Mutating a nanobody against an SCP2 domain

The binder covered a largely hydrophobic surface of helices, loops and a strand edge on an SCP2 domain-containing protein from a Candidatus Melainabacteria bacterium. Nobody measured binding here; every structure and outcome was a computed prediction.

Target: MPYFTNTDELYTVMDRLWTYIKSEEEICGKLLGSKLVVRFKYKDPDGVITIDGSDGQELRFHFGDCEIQPDVEMTMKSDVAHNFWLGKEPPAVALLQGRIVSKGPVHKALALLPVIKPTFKIYPSIYEENSSKSA

Starting nanobody: QVQLQESGGGLVQAGGSLRLSCAASAAIDESYLMGWYRQAPGKERAAAAAASAGGVASAADSVKGRFTISRDNAKNTVYLQMNSLKPEDTAVYYCAAVLLIDTRKKYWGQGTQVTVSS

In silico complex, binder last:
Amino acid sequence: MPYFTNTDELYTVMDRLWTYIKSEEEICGKLLGSKLVVRFKYKDPDGVITIDGSDGQELRFHFGDCEIQPDVEMTMKSDVAHNFWLGKEPPAVALLQGRIVSKGPVHKALALLPVIKPTFKIYPSIYEENSSKSA
Amino acid sequence: QVQLQESGGGLVQAGGSLRLSCAASAAIDESYLMGWYRQAPGKERAAAAAASAGGVASAADSVKGRFTISRDNAKNTVYLQMNSLKPEDTAVYYCAAVLLIDTRKKYWGQGTQVTVSS
């Protein structure tokens, strides 16, 4: 059973998540230090979010297609992304199993896992507060 | 391009332990995620454990707490320590390497049989 009914729900949840991350100075600052542009390509429902830290000063994010070239592009089902933010999707195993497919220097994104782990405990509130699982 | 050879499989009683080894033909470094698949009879091949050179390691839920992956990059060797073995752990175990710049590029060995008797 999908955790997101449609792309609008996916974007609503992800917008609140990344807005939270951007407001957390320690987390955001470490992400900006990477200077990475990371694109997430989600399926079922489909969606694209691009997280742009390239200038090292402001974390920006875009929903849908955009002209920015990513350093790292990750493709996964939306349910896999949900389980990752719940802390229930081990990323190394997900890459090995092919639940996450990546292009570009993904080891740089993996190095950021300790930075984003504190967000795992906040994500359930973001999802439950802003998601509808029934009509 | 990377050749992998597993060893250390065999027959073991339930509750026992086994350590699998995987020798790589070329240097395994930060470019590779190293791991282990297993394929039980009648089942799809599934990832059991994986580790990056930078210390990101994880195990699948079905073996978490019982299996531990480790890497010795100087010896080009990957290990899987398997404890508290159960009959359902019976499978062919494959060492695997995934190229981190493009994770669709995967290499694996011929496999080593692990049989856990009740």

Numbering is sequential along each chain, not by an antibody scheme, and all mutations were in the binder. At the start, its framework, CDR1 and CDR2 cradled the target helix carrying Ala92 and Leu96, while CDR3 paired backbones with target Ser102 and Gly104.

Mutant 1. The binder was changed in CDR2, serine 58 to aspartate, and predicted binding was enhanced. Serine had touched target Pro90 and hydrogen-bonded to the Val93 backbone. Aspartate kept both and added packing and a backbone bond at Ala92. A carboxylate suits the exposed amides at the start of a helix, which probably explained the gain. This became the running best.

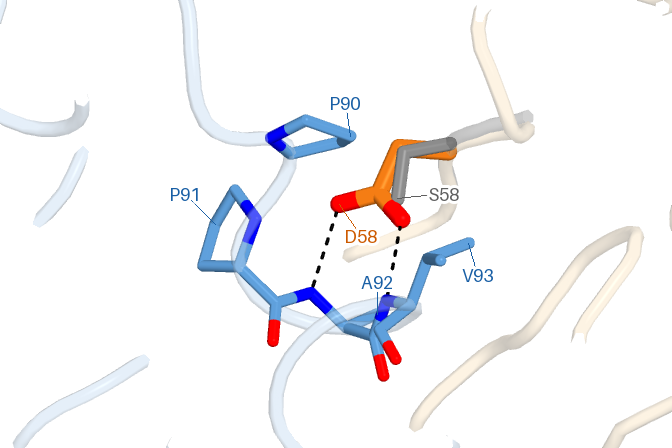
Serine 58 to aspartate by target Pro90, Ala92 and Val93, with the old side chain gray, the new one orange and target residues blue. Throughout, dashed lines are the polar contacts of just the one model drawn; only those that persist from model to model count as bonds in the text.

Mutant 2. For aspartate 58 to leucine, the computed verdict was detrimental. Leucine cannot hydrogen-bond through its side chain, and it only grazed target Pro90 and Val93. Binder Val56 also lost target Leu110 and Leu113. The site seemed to favor a polar group.

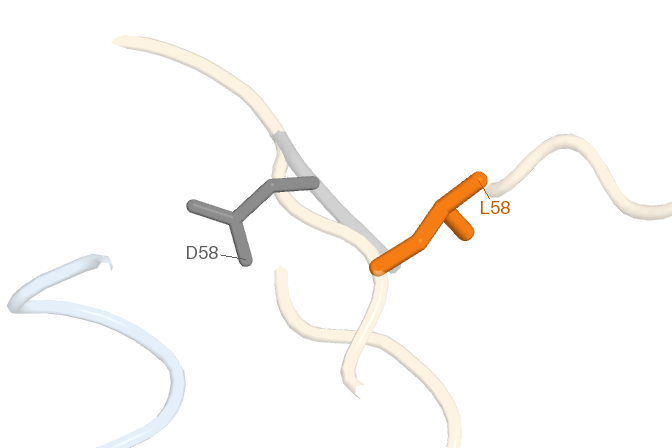
Aspartate 58 to leucine, with the old binder laid onto the new pose and no target residue near enough to draw.

Mutant 3. With valine 56 to serine plus aspartate 58 to serine, modelled affinity fell below the running best. Valine had rested against target Leu110 and Leu113, whereas the small, polar Ser56 only brushed Ala92 and Leu113. Ser58 held just target Pro90, without the hydrogen bonds. Either loss could have mattered.

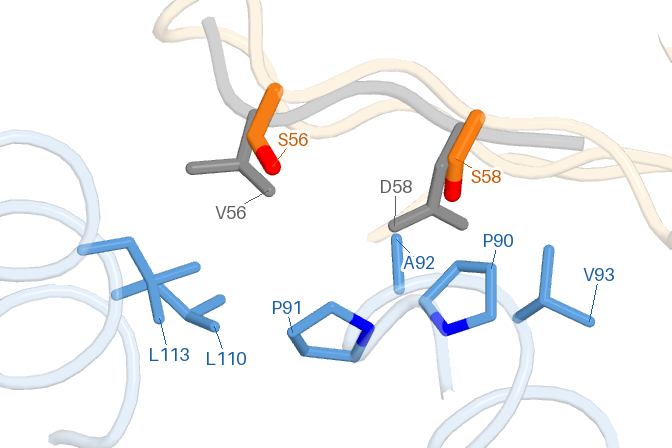
Valine 56 and aspartate 58, each to serine, near target Pro90, Ala92, Val93, Leu110 and Leu113.

Mutant 4. Next came alanine 50 to valine in CDR2 and isoleucine 101 to leucine in CDR3; predicted binding deteriorated sharply. Val50 still met target Ala92, Val93 and Leu96, and Leu101 kept the Gly104 backbone bond while adding Pro105. However, binder Leu33 lost target Ala92, and Val56 lost both its leucine partners. Extra bulk at 50 may have shifted the fit.

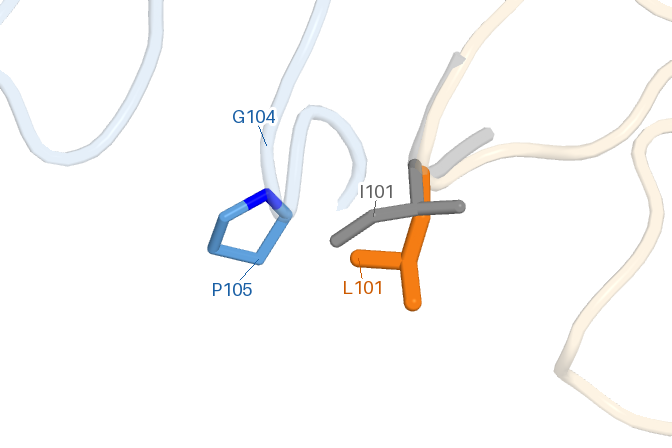
Isoleucine 101 to leucine beside target Gly104 and Pro105.

Mutant 5. Changing valine 56 to isoleucine and aspartate 58 to serine impaired predicted binding. The longer Ile56 kept target Leu110 but lost Leu113, and binder Ala50 lost target Val93. Ser58 no longer packed against target Ala92 but retained the hydrogen bonds, so those bonds alone apparently were not enough.

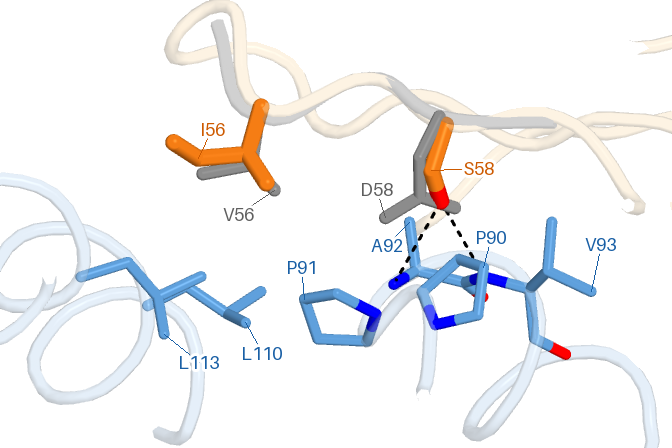
Valine 56 to isoleucine and aspartate 58 to serine, with target Pro90, Ala92, Val93, Leu110 and Leu113.

Mutant 6. Alanine 50 to isoleucine with aspartate 58 to asparagine was computed to be strongly detrimental. The complex could not be placed reliably, leaving no new contacts to read. Crowding of the target helix at 50 and loss of the charge at 58 were both plausible causes.

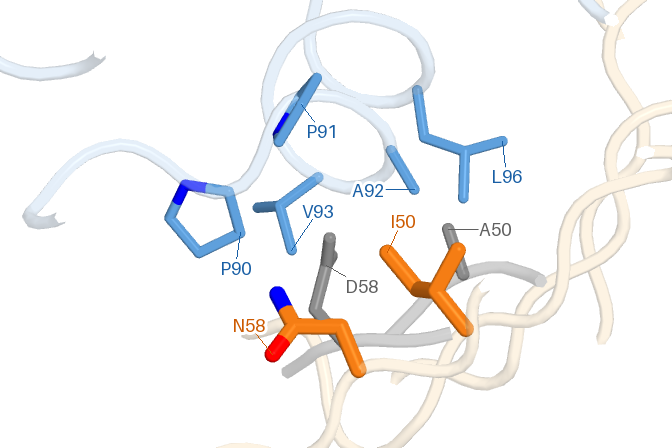
Alanine 50 to isoleucine and aspartate 58 to asparagine, near target Pro90, Ala92, Val93 and Leu96.

Mutant 7. With serine 52 to aspartate in CDR2 and valine 98 to leucine in CDR3, expected affinity rose. Asp52 settled against target Leu110, which serine had only skimmed. Leu98 kept target Leu96 and reached Leu95, as a longer hydrophobic side chain might. Neither was tested alone, and both joined the running best.

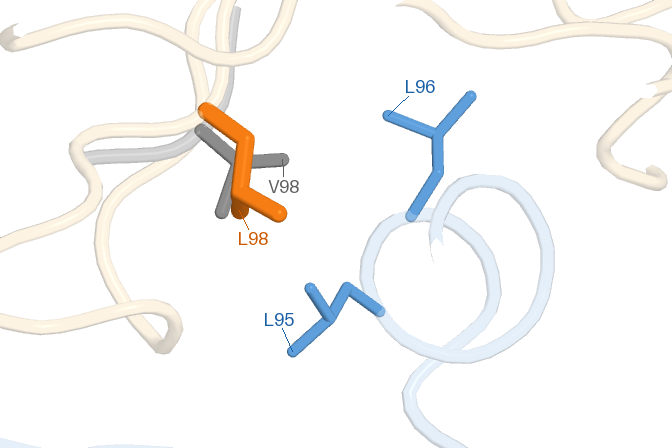
Valine 98 to leucine next to target Leu95 and Leu96.

Mutant 8. For leucine 99 to aspartate and isoleucine 101 to tyrosine, both in CDR3, predicted binding improved. Position 99 had no consistent target contact before or after. Tyr101 kept the backbone bond to target Gly104, but its broad ring packed against Pro105 and His107 instead of the glycine. Binder Leu100 also gained a backbone bond with target Val106. The pair shared the credit and was carried forward.

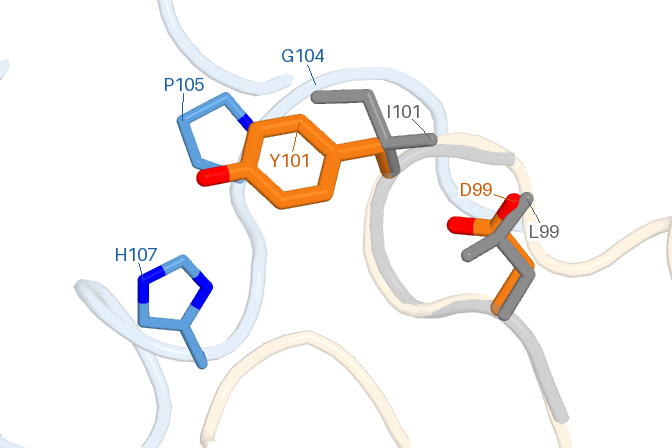
Leucine 99 to aspartate and isoleucine 101 to tyrosine, with target Gly104, Pro105 and His107.

Mutant 9. Changing glutamate 30 to tryptophan in CDR1 and lysine 106 to tryptophan in CDR3 impaired modelled binding. Trp30 touched target His107, as glutamate had. Lysine had grazed target Leu96, Gln97 and Gly98, while Trp106 found no lasting partner. Binder Asp58 also lost its bond to target Val93, so the added bulk seemed to bring little in return.

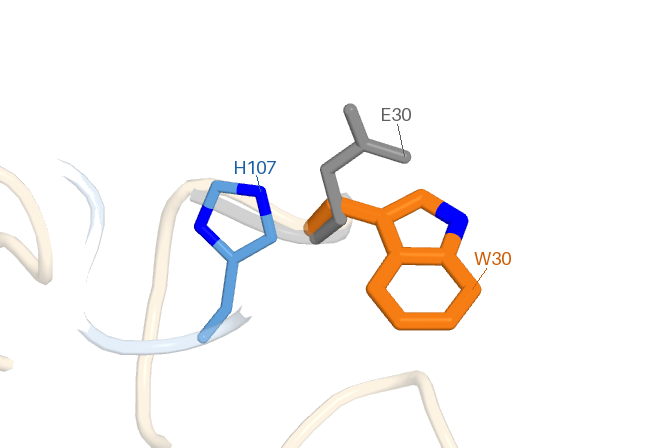
Glutamate 30 to tryptophan beside target His107.

Mutant 10. The computed verdict on aspartate 58 to leucine with leucine 98 to phenylalanine was heavily detrimental. No trustworthy arrangement of the complex emerged. Leu58 had already been unfavorable alone, and a rigid ring at 98 may have fitted poorly against target Leu95 and Leu96.

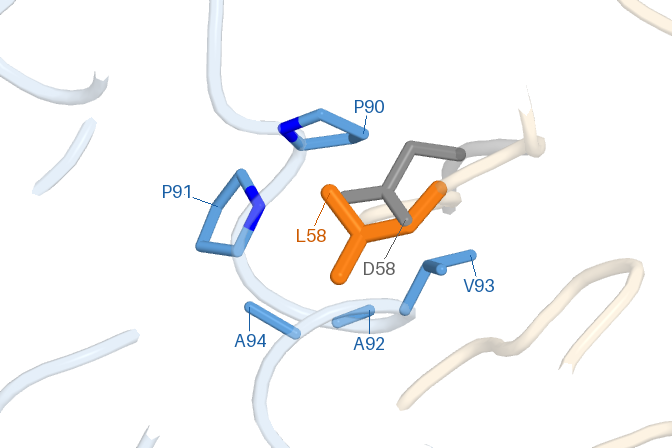
Aspartate 58 to leucine, laid onto the earlier design's pose, near target Pro90 through Ala94.

Mutant 11. With leucine 33 to methionine and glycine 35 to phenylalanine in CDR1, predicted affinity dropped far below the running best. Met33 kept target Ala92 but lost Leu96. Phe35 packed against both, where glycine had hardly reached Leu96. Meanwhile, binder Tyr37 lost its hydrogen bond to that leucine, and Ala47 its packing against it. The ring probably took up space that target Leu96 needed.

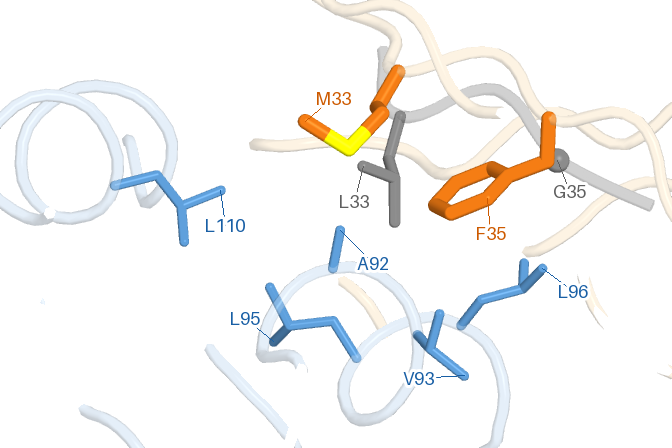
Leucine 33 to methionine and glycine 35 to phenylalanine, with target Ala92, Leu95 and Leu96.

Mutant 12. For alanine 50 to valine with leucine 100 to arginine, modelled binding deteriorated severely. Val50 lost target Ala92. Leu100 had packed against target Val106 and bonded to its backbone, whereas arginine only skimmed Gly104 through His107. Binder Ala47 also lost its bond to target Gln97. A long, charged side chain seemed ill suited to the hydrophobic spot by Val106, though Val50 could also have contributed.

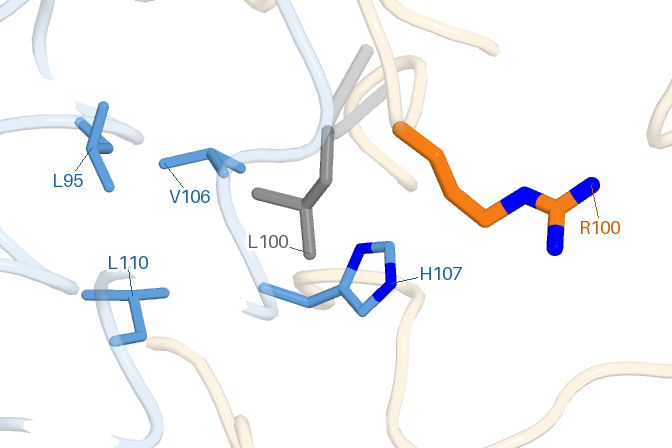
Leucine 100 to arginine near target Leu95, Val106, His107 and Leu110.

Mutant 13. Changing aspartate 58 to serine and tyrosine 101 to phenylalanine impaired predicted binding. Phenylalanine preserved tyrosine's contacts with target Gly104, Pro105 and His107. Ser58 gave up both packing and hydrogen bonding at target Ala92. Given mutant 1, serine was the likelier cause, although a role for the tyrosine hydroxyl remained possible.

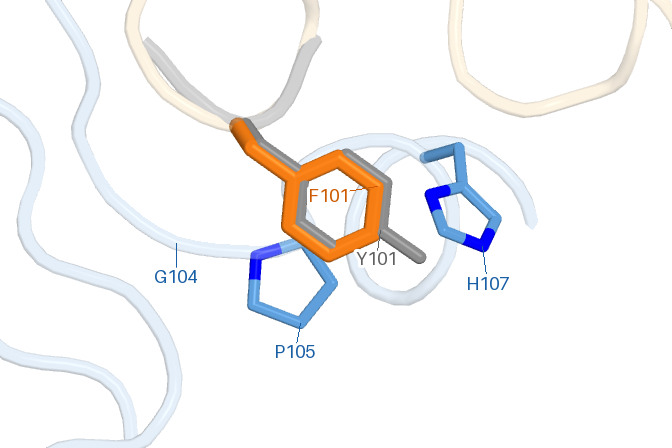
Tyrosine 101 to phenylalanine beside target Gly104, Pro105 and His107.

Mutant 14. Leucine 100 to tryptophan with lysine 106 to tyrosine was computed to be markedly detrimental. Trp100 kept target Val106 and added His107, while Tyr106 packed against target Leu96 and bonded to its backbone. Yet binder Glu30 and Tyr101 both lost His107, and Asp58 lost its bond to target Val93. The larger side chains may have displaced more useful contacts.

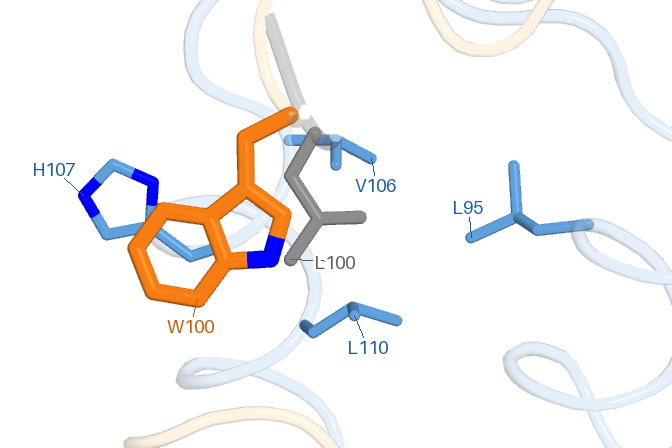
Leucine 100 to tryptophan near target Leu95, Val106, His107 and Leu110.

Mutant 15. With glycine 35 to glutamine and tyrosine 101 to histidine, expected affinity was greatly lowered. The binder's placement was too uncertain for contacts to explain why. Glutamine may have crowded target Leu96, and histidine offered Pro105 and His107 a smaller, more polar ring.

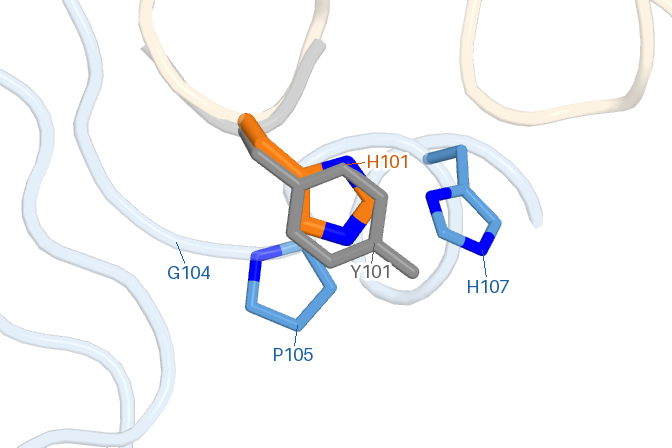
Tyrosine 101 to histidine by target Gly104, Pro105 and His107.

The overall best was mutant 8, which carried Asp52, Asp58, Leu98, Asp99 and Tyr101. It was predicted to bind far better than the start, with a confidently modelled interface.

Final nanobody: QVQLQESGGGLVQAGGSLRLSCAASAAIDESYLMGWYRQAPGKERAAAAAADAGGVADAADSVKGRFTISRDNAKNTVYLQMNSLKPEDTAVYYCAALDLYDTRKKYWGQGTQVTVSS

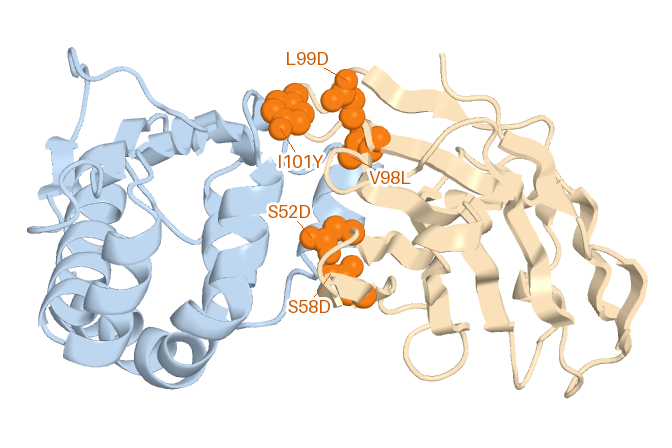
The final complex, with the target pale blue, the binder pale orange and side chains that differ from the start as orange spheres.

For this target, the predictions favored a snug cradle around its Leu96, formed by binder Leu33, Tyr37, Ala47, Ala50 and Leu98, with Gly35 leaving room. They favored aspartate at binder position 58 for the backbone of target Ala92 and Val93, the only gain traced to a single mutation. Binder Val56, compact and hydrophobic, suited target Leu110 and Leu113, with Asp52 alongside. In CDR3, Leu100, Tyr101 and Thr103 paired backbones with target Val106, Gly104 and Ser102, with a medium hydrophobic side chain favored at 100 and an aromatic one at 101.

The predictions argued against leucine or serine at 58. With the caveat that these were only tested in pairs, they also disfavored larger residues at 35 and 50, arginine or tryptophan at 100, and aromatics at 106.